Designing a Minibinder Against a PIN Family Toxin

The target is a putative toxin of the PIN family, from a toxin-antitoxin system in Chloroflexota. The sequence used may be just one domain of the protein.

Target sequence: MLLVVLDTNVLVSGLLTQKSWPAKILDLIMGDHIQVAYDDRILGEYEEVVSRPELHIPPPRMLAVIDHIELAGKFVECEPLPTEGYVDPDDIMFAEVFITSNADALITGNLRHYKPLLKQDALVLSPAQFMERFFPKQA

The site is a largely helical surface that mixes charged and nonpolar side chains, and the binder is a miniprotein of 90 residues.

Starting binder: MKLTEKERAEAILEYILERIEDFLEDGEEDAREAARIYARGALKRPGVKELVKEFLKKNPGVKDVSELGEEELDKIAEAFLEEVRRRRAR

Predicted starting complex, target first:
């Protein structure tokens, strides 16, 4: 079973759309073909962002996905990474969990935000790139 | 908000059925593929597994399901699809 770190922007896009690559990634997570690595900071961000009223995500939909990630995911405790090179400091926690968990990929809509990982040849992928690489029959 | 185990299982099942219904609008093959994706995950969650057993008991083609394993994935997927069809017919 693949282990991934899921950037919040991919989770939100998957909850808001029906037939996007992010939505298909959520299908694979909910079907236990993909396991999500997380820590308390990431889970807290998921809960805060998906609950924003302007997104209009139905509460049962967001609750089903977040509850599944918490119960079926891989909880880790991280050591801090150097902060140099990260465009948004809020992204560092995804990189920290990625390294600590030994995840197979970090999935994000903002590849540029993870240049320090990309320079280390870490597998940082867009939703489309992830699906093409790991689930090409469903791409 | 904290859900009971039963409420969590029901929410996950409703999510699954809604996703399968979304794919059914594109065709039966797409919906069956979606149902297969979810069937494996359903077996791992005790509350969802119990609800799936209830669906299978209502399905005339599946009578002896004392255990649900990976050999039953196609049967589980078909049971999900049949439940979506029943809901749309109402």
């Amino acid at each position: 079973m693949l282990l991934v770190v899921l950037d919040t922007n991919v989770l939100v896009s998957g909850l808001l759309t029906q037939k996007s690559w992010p939505a298909k990634i959520l299908d694979l997570i909910m079907g236990d073909h993909i396991q999500v690595a997380y820590d308390d900071r990431i889970l807290g961000e998921y809960e805060e962002v998906v609950s924003r009223p302007e997104l209009h995500i139905p509460p049962p939909r967001m609750l089903a996905v977040i509850d599944h990630i918490e119960l079926a995911g891989k909880f880790v405790e991280c050591e801090p990474l150097p902060t140099e090179g990260y465009v948004d400091p809020d992204d560092i926690m995804f990189a920290e969990v990625f390294i600590t968990s030994n995840a197979d990929a970090l999935i994000t809509g903002n590849l540029r935000h993870y240049k320090p990982l990309l320079k280390q040849d870490a597998l940082v992928l867009s939703p489309a790139q992830f699906m093409e690489r790991f689930f090409p029959k469903q791409a | 908000m904290k859900l009971t185990e039963k409420e969590r299982a029901e929410a996950i099942l409703e999510y699954i059925l809604e996703r399968i219904e979304d794919f059914l609008e594109d065709g039966e093959e797409d919906a069956r593929e979606a149902a297969r994706i979810y069937a494996r995950g359903a077996l791992k969650r005790p509350g969802v597994k119990e609800l799936v057993k209830e669906f299978l008991k209502k399905n005339p083609g599946v009578k002896d399901v004392s255990e649900l394993g990976e050999e039953e994935l196609d049967k589980i997927a078909e049971a999900f699809l049949e439940e979506v069809r029943r809901r749309r017919a109402r």

One stretch of the target's site runs from the loop residues Q18 and K19, through a helix bearing D27, L28, M30 and G31, to a loop with D32 and H33. Another helical stretch runs from P60 to A72. The binder faces them mainly with its first two helices.

All structures here are computed rather than measured, so every effect on binding is a prediction. Each trial mutates the current lead, meaning the best design so far, and is compared with it.

Q: Does E14->Q weaken or strengthen the binder's grip on the target?

A: It strengthens the predicted grip. The mutation removes a negative charge from helix 1 while keeping the side chain's size. Neither residue makes steady contact with the target, and binder R40 and G41 lose their contacts with target H33 and G31, so the contacts do not explain the gain. Q14 is carried forward.

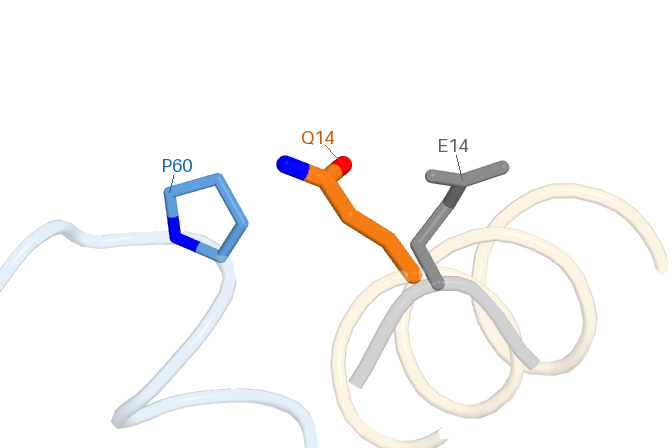
E14->Q near target P60, with the old side chain in gray, the new one in orange and the target residue in blue. Dashes in these pictures mark polar contacts in a single prediction; the description keeps to bonds found in a majority of the models.

Q: Does the L3->M/R19->Y variant outperform the current lead at binding?

A: No, it is predicted to underperform badly. In the lead, binder L3 sits in a loop against target L63, while R19 on helix 1 hydrogen bonds to the backbone of target Q18 and forms a salt bridge with target D27. The variant cannot be placed reliably on the target. Tyrosine's lack of positive charge is a plausible cause, but this trial cannot separate the two mutations. Both are dropped.

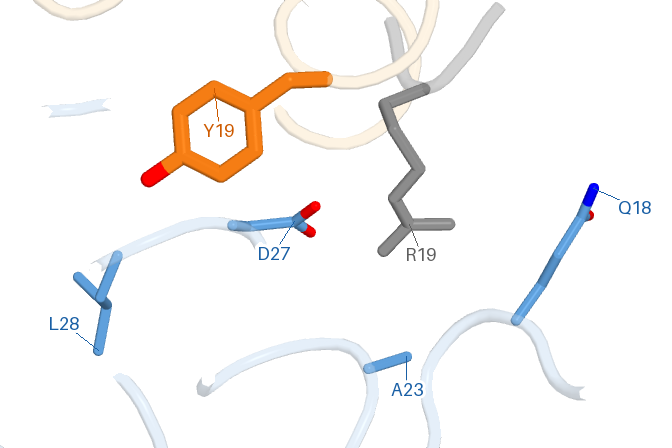
R19->Y with target Q18, A23, D27 and L28.

Q: Does the R19->K variant bind the target more tightly than the current lead?

A: No, predicted binding is far weaker, and again no trustworthy arrangement of the complex emerges. Lysine keeps the positive charge, so charge alone seems insufficient. Arginine's broad guanidinium group can probably reach both target D27 and the Q18 backbone in a way that a single amino group cannot. R19 stays.

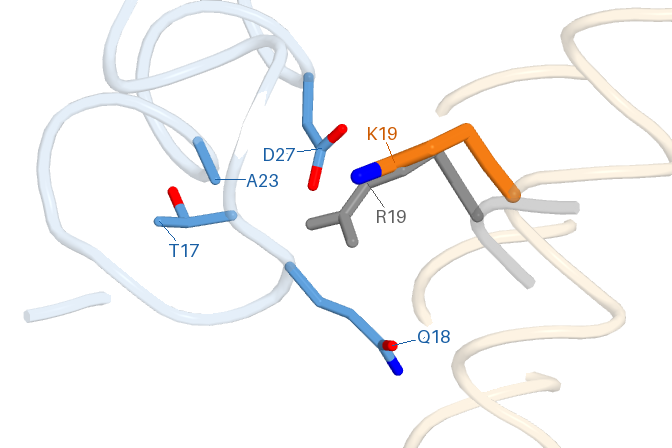
R19->K with target T17, Q18, A23 and D27.

Q: Is the grip weakened or strengthened by A11->L/Y38->N?

A: It is strengthened in the model. On binder helix 1, A11 only grazes target P60 and A64, whereas the longer leucine rests against both. On helix 2, Y38 hydrogen bonds to target D27 and lies against D27 and M30, whereas asparagine just brushes that patch. Binder R40 and G41 regain their contacts with target H33 and G31, although binder E18 loses its salt bridge to target R61. Better nonpolar filling at 11, less bulk at 38, or both could be responsible. The pair is kept.

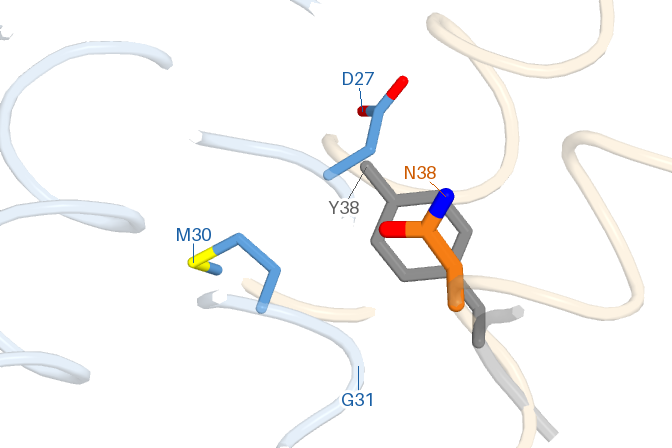
Y38->N with target D27, M30 and G31.

Q: Does L11->F/I37->M outperform the current lead?

A: No, it underperforms in predicted binding. Phenylalanine at binder position 11 leaves target P60 and A64 for L63. On helix 2, M37 still lies against target D27 and L28 and also reaches Q138, but the backbone hydrogen bond to target H33 disappears. Binder K44 also loses touch with target D32. Either mutation could be the cause, and neither is kept.

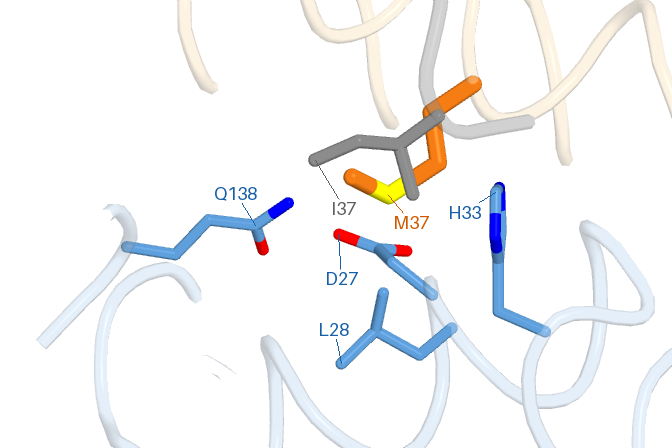
I37->M with target D27, L28, H33 and Q138.

Q: With K6->E, does the binder hold the target more tightly?

A: No, computed binding is essentially unchanged. This helix 1 position has no lasting target contact with either charge, which may be why the reversal is tolerated. The contact between binder K44 and target D32 goes, at no evident cost. The lead keeps K6.

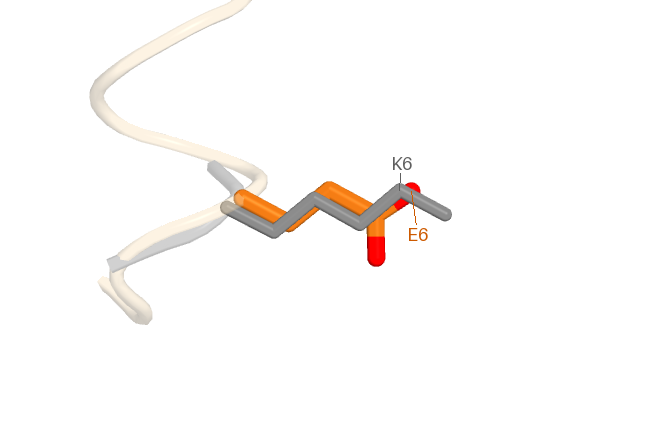
K6->E, with no target residue close enough to draw.

Q: Does R8->K/R19->A loosen or tighten the grip?

A: It loosens the predicted grip greatly, leaving no dependable bound structure. In the lead, R8 on helix 1 lies against target D67 and forms a salt bridge with it, and R19 links target D27 to the Q18 backbone. Alanine removes a positive charge close to target R61, but it can make neither of R19's bonds. The result fits the other replacements of R19, so it says little about lysine at position 8. Both arginines stay.

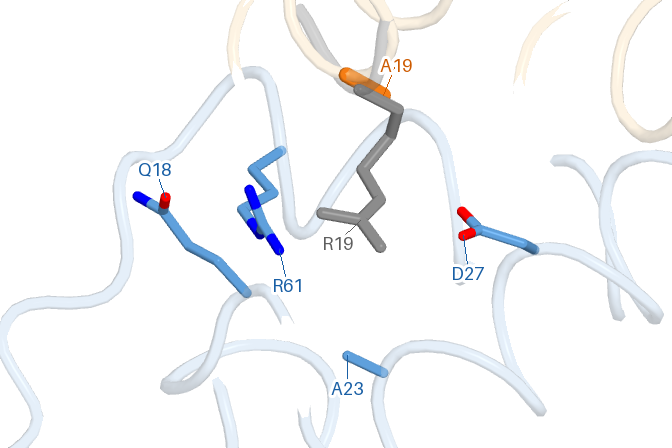
R19->A, with the variant laid onto the earlier design's pose beside target Q18, A23, D27 and R61.

Q: Does the L81->V variant outperform the current lead at binding?

A: Yes, it is predicted to outperform. Position 81 is on binder helix 4, and neither side chain engages the target steadily. Elsewhere, binder I12 comes against target A64 and N38 gains a hydrogen bond to target D27, while K44 loses contact with target D32. The smaller valine may alter how the binder's helices settle, making the effect indirect. V81 joins the lead.

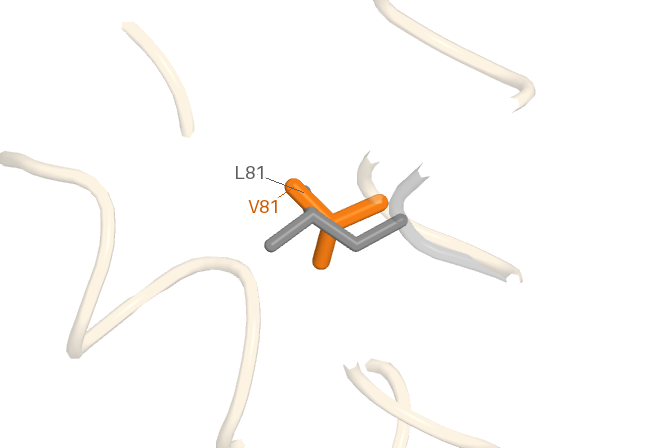
L81->V, with no target residue near enough to show.

Q: Does K6->E/K57->E bind more tightly than the current lead?

A: No, modelled binding is about the same. These positions, on binder helices 1 and 3, make no steady target contact before or after. A sizeable shift toward negative charge appears to matter little when placed there. Neither mutation is retained.

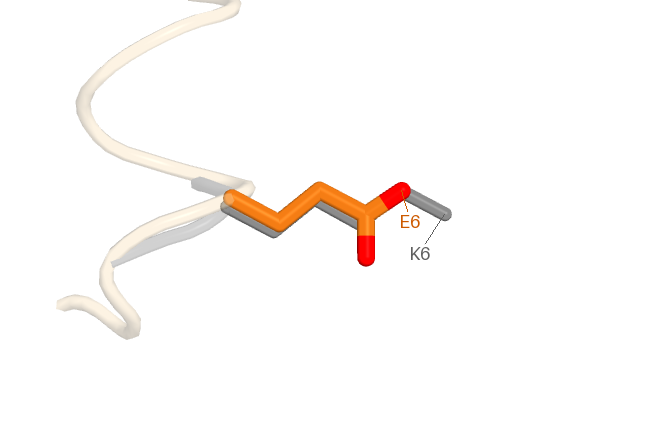
K6->E in the double variant, with no target residue within drawing range.

Q: Does S66->E weaken or strengthen the grip?

A: Neither, the predicted grip is essentially unchanged. This binder loop position has no stable target partner as serine or as glutamate. Binder I12 slips off target A64 without apparent penalty. The lead keeps S66.

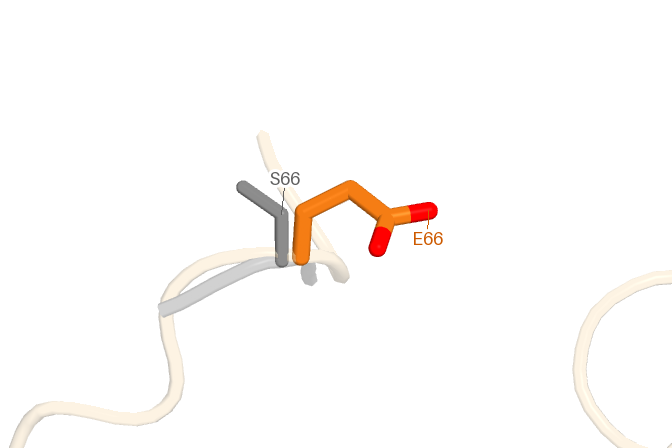
S66->E, with no target residue close enough to appear.

Q: Does Y15->N/N38->Y outperform the current lead?

A: No, its computed binding is far worse. Y15 on binder helix 1 spreads across target M30, R61, A64 and V65 and hydrogen bonds to D27, whereas the small asparagine touches only A64. Tyrosine at 38 keeps that position's hydrogen bond to target D27 and adds contact with M30. Binder D22, F23 and G41 lose interactions with target Q18, K19 and G31, respectively. Removing one ring, adding the other, or both may unseat the binder. The variant is set aside.

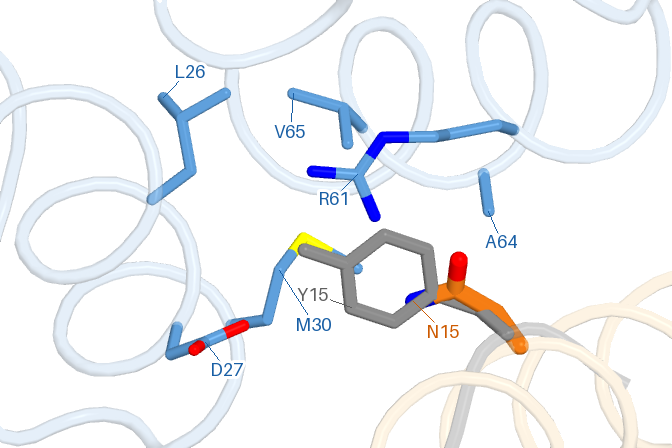
Y15->N with target L26, D27, M30, R61, A64 and V65.

Q: Does the L11->Y/A39->L variant bind the target more tightly?

A: Yes, it is predicted to bind more tightly. Binder L11 touches target P60, and tyrosine extends that contact to L63. Position 39 on helix 2 has no steady target contact either way. Binder L3 and Q14 now meet target L63 and P60, and R40 hydrogen bonds to the backbone of target G31. In exchange, binder I12 and Y15 leave target A64, and I37 loses its backbone bond to target H33. This trial alone cannot divide the credit, and both mutations are carried forward.

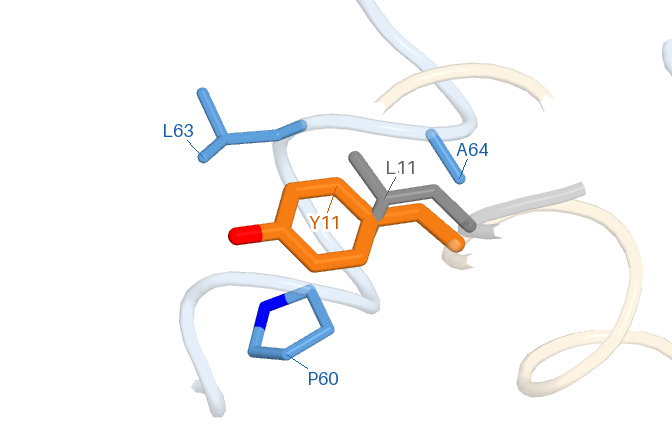
L11->Y with target P60, L63 and A64.

Q: Does Y11->L weaken or strengthen the grip?

A: Neither, the modelled grip holds about level. Leucine covers target P60 and L63 as tyrosine does, while binder Y15 regains target A64 and D22 forms a salt bridge with target R61. Since undoing the tyrosine costs nothing evident, the previous gain probably owes more to A39->L, perhaps through packing within the binder. The lead keeps Y11.

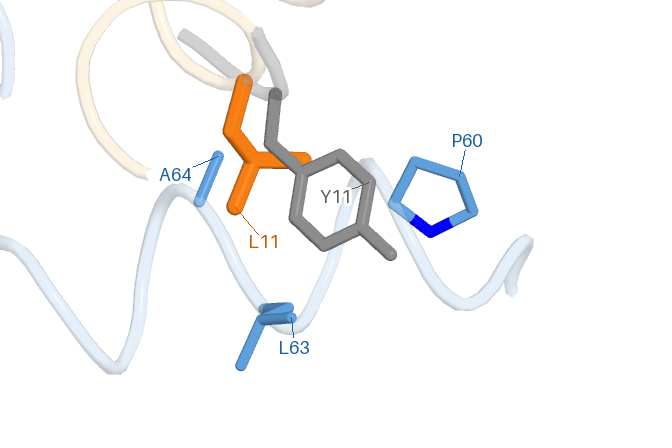
Y11->L with target P60, L63 and A64.

Q: Does N38->Y on its own outperform the current lead?

A: No, it is predicted to underperform by a wide margin. Binder N38 rests against target D27 and hydrogen bonds to it, but with tyrosine the binder has no convincing placement. Earlier designs do dock with Y38, so the ring may be especially hard to fit in this lead. The result also means that the loss with Y15->N/N38->Y cannot be pinned on position 15. N38 stays.

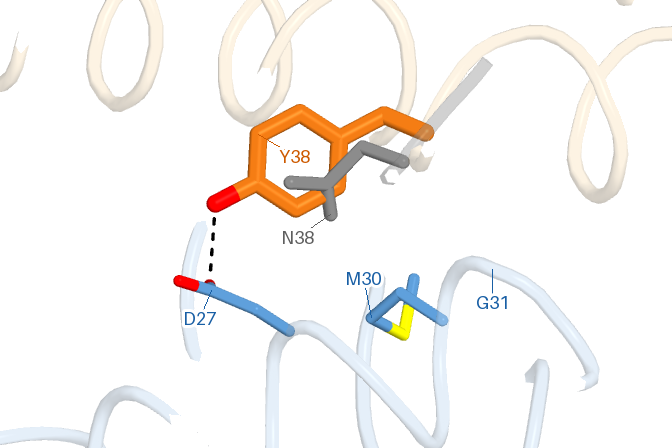
N38->Y with target D27, M30 and G31.

Q: Does the N38->D variant bind more tightly than the current lead?

A: No, binding is expected to be far weaker, and the bound arrangement is uncertain. Aspartate is nearly the size of asparagine, but it replaces a hydrogen bond donor with a negative charge beside target D27. Repulsion is the likely explanation, and the mutation is dropped.

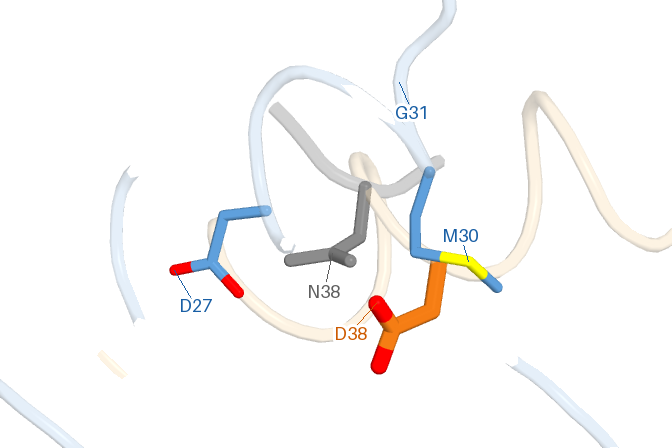
N38->D with target D27, M30 and G31.

Q: Does N38->F weaken or strengthen the grip?

A: It weakens the predicted grip sharply. Phenylalanine lies against target D27 and M30 but offers no hydrogen bond. Binder R40 loses its bonds to the backbone of target G31 and D32, and F23 leaves target K19. New contacts from binder M1 to target E47, L63 and I66 do not compensate. Because tyrosine can bond to D27 and also fares poorly, bulk is probably part of the problem. N38 is retained.

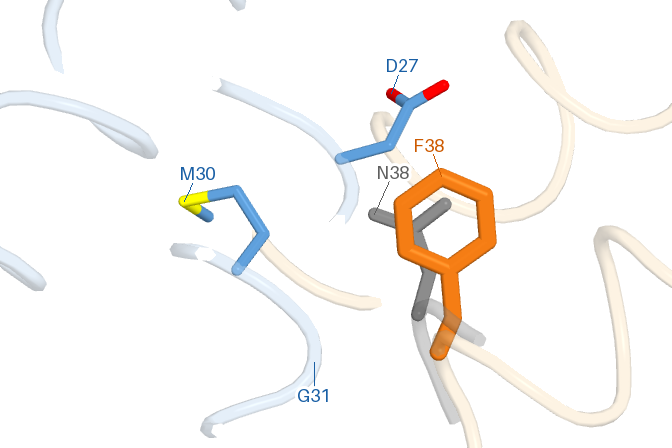
N38->F with target D27, M30 and G31.

The best design overall carries A11->Y/E14->Q/Y38->N/A39->L/L81->V. Its predicted binding is far better than that of the start, and its interface is modelled with confidence.

Final binder: MKLTEKERAEYILQYILERIEDFLEDGEEDAREAARINLRGALKRPGVKELVKEFLKKNPGVKDVSELGEEELDKIAEAFVEEVRRRRAR

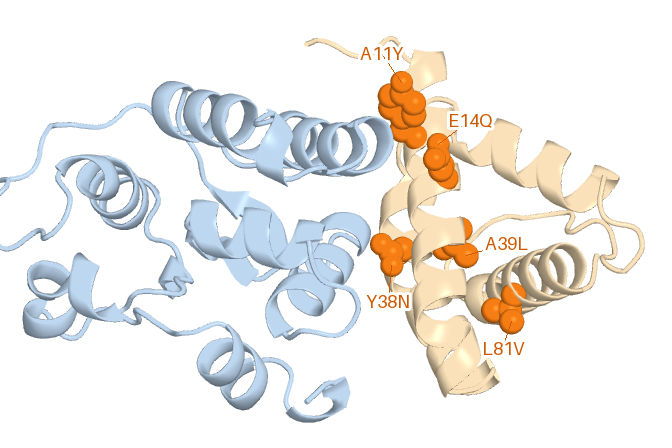
The whole final complex, with the target in pale blue, the binder in pale orange and the side chains that differ from the start as orange spheres.

What does this target want from a binder? The predictions point most clearly to the partners of target D27. They favor arginine at binder position 19, bridging D27 and the Q18 backbone, and a compact, neutral hydrogen bond donor, asparagine, at 38. At 11, leucine and tyrosine serve about equally against target P60 and L63. They also favor Q14, V81 and probably L39, although none makes steady target contact when introduced.

The model supports other positions that are never tested alone: aromatic Y15 over target M30, R61 and V65, nonpolar L3 and I37 against target L63 and L28, and positive R8 beside target D67. Binder D26 pairs with target K19, while R40, K44 and R45 engage the target's surface around D32.

The predictions argue against replacing R19, even with lysine, and against an aromatic ring or a negative charge at 38. They also disfavor F11 combined with M37, and show no benefit from glutamate at 6, 57 or 66.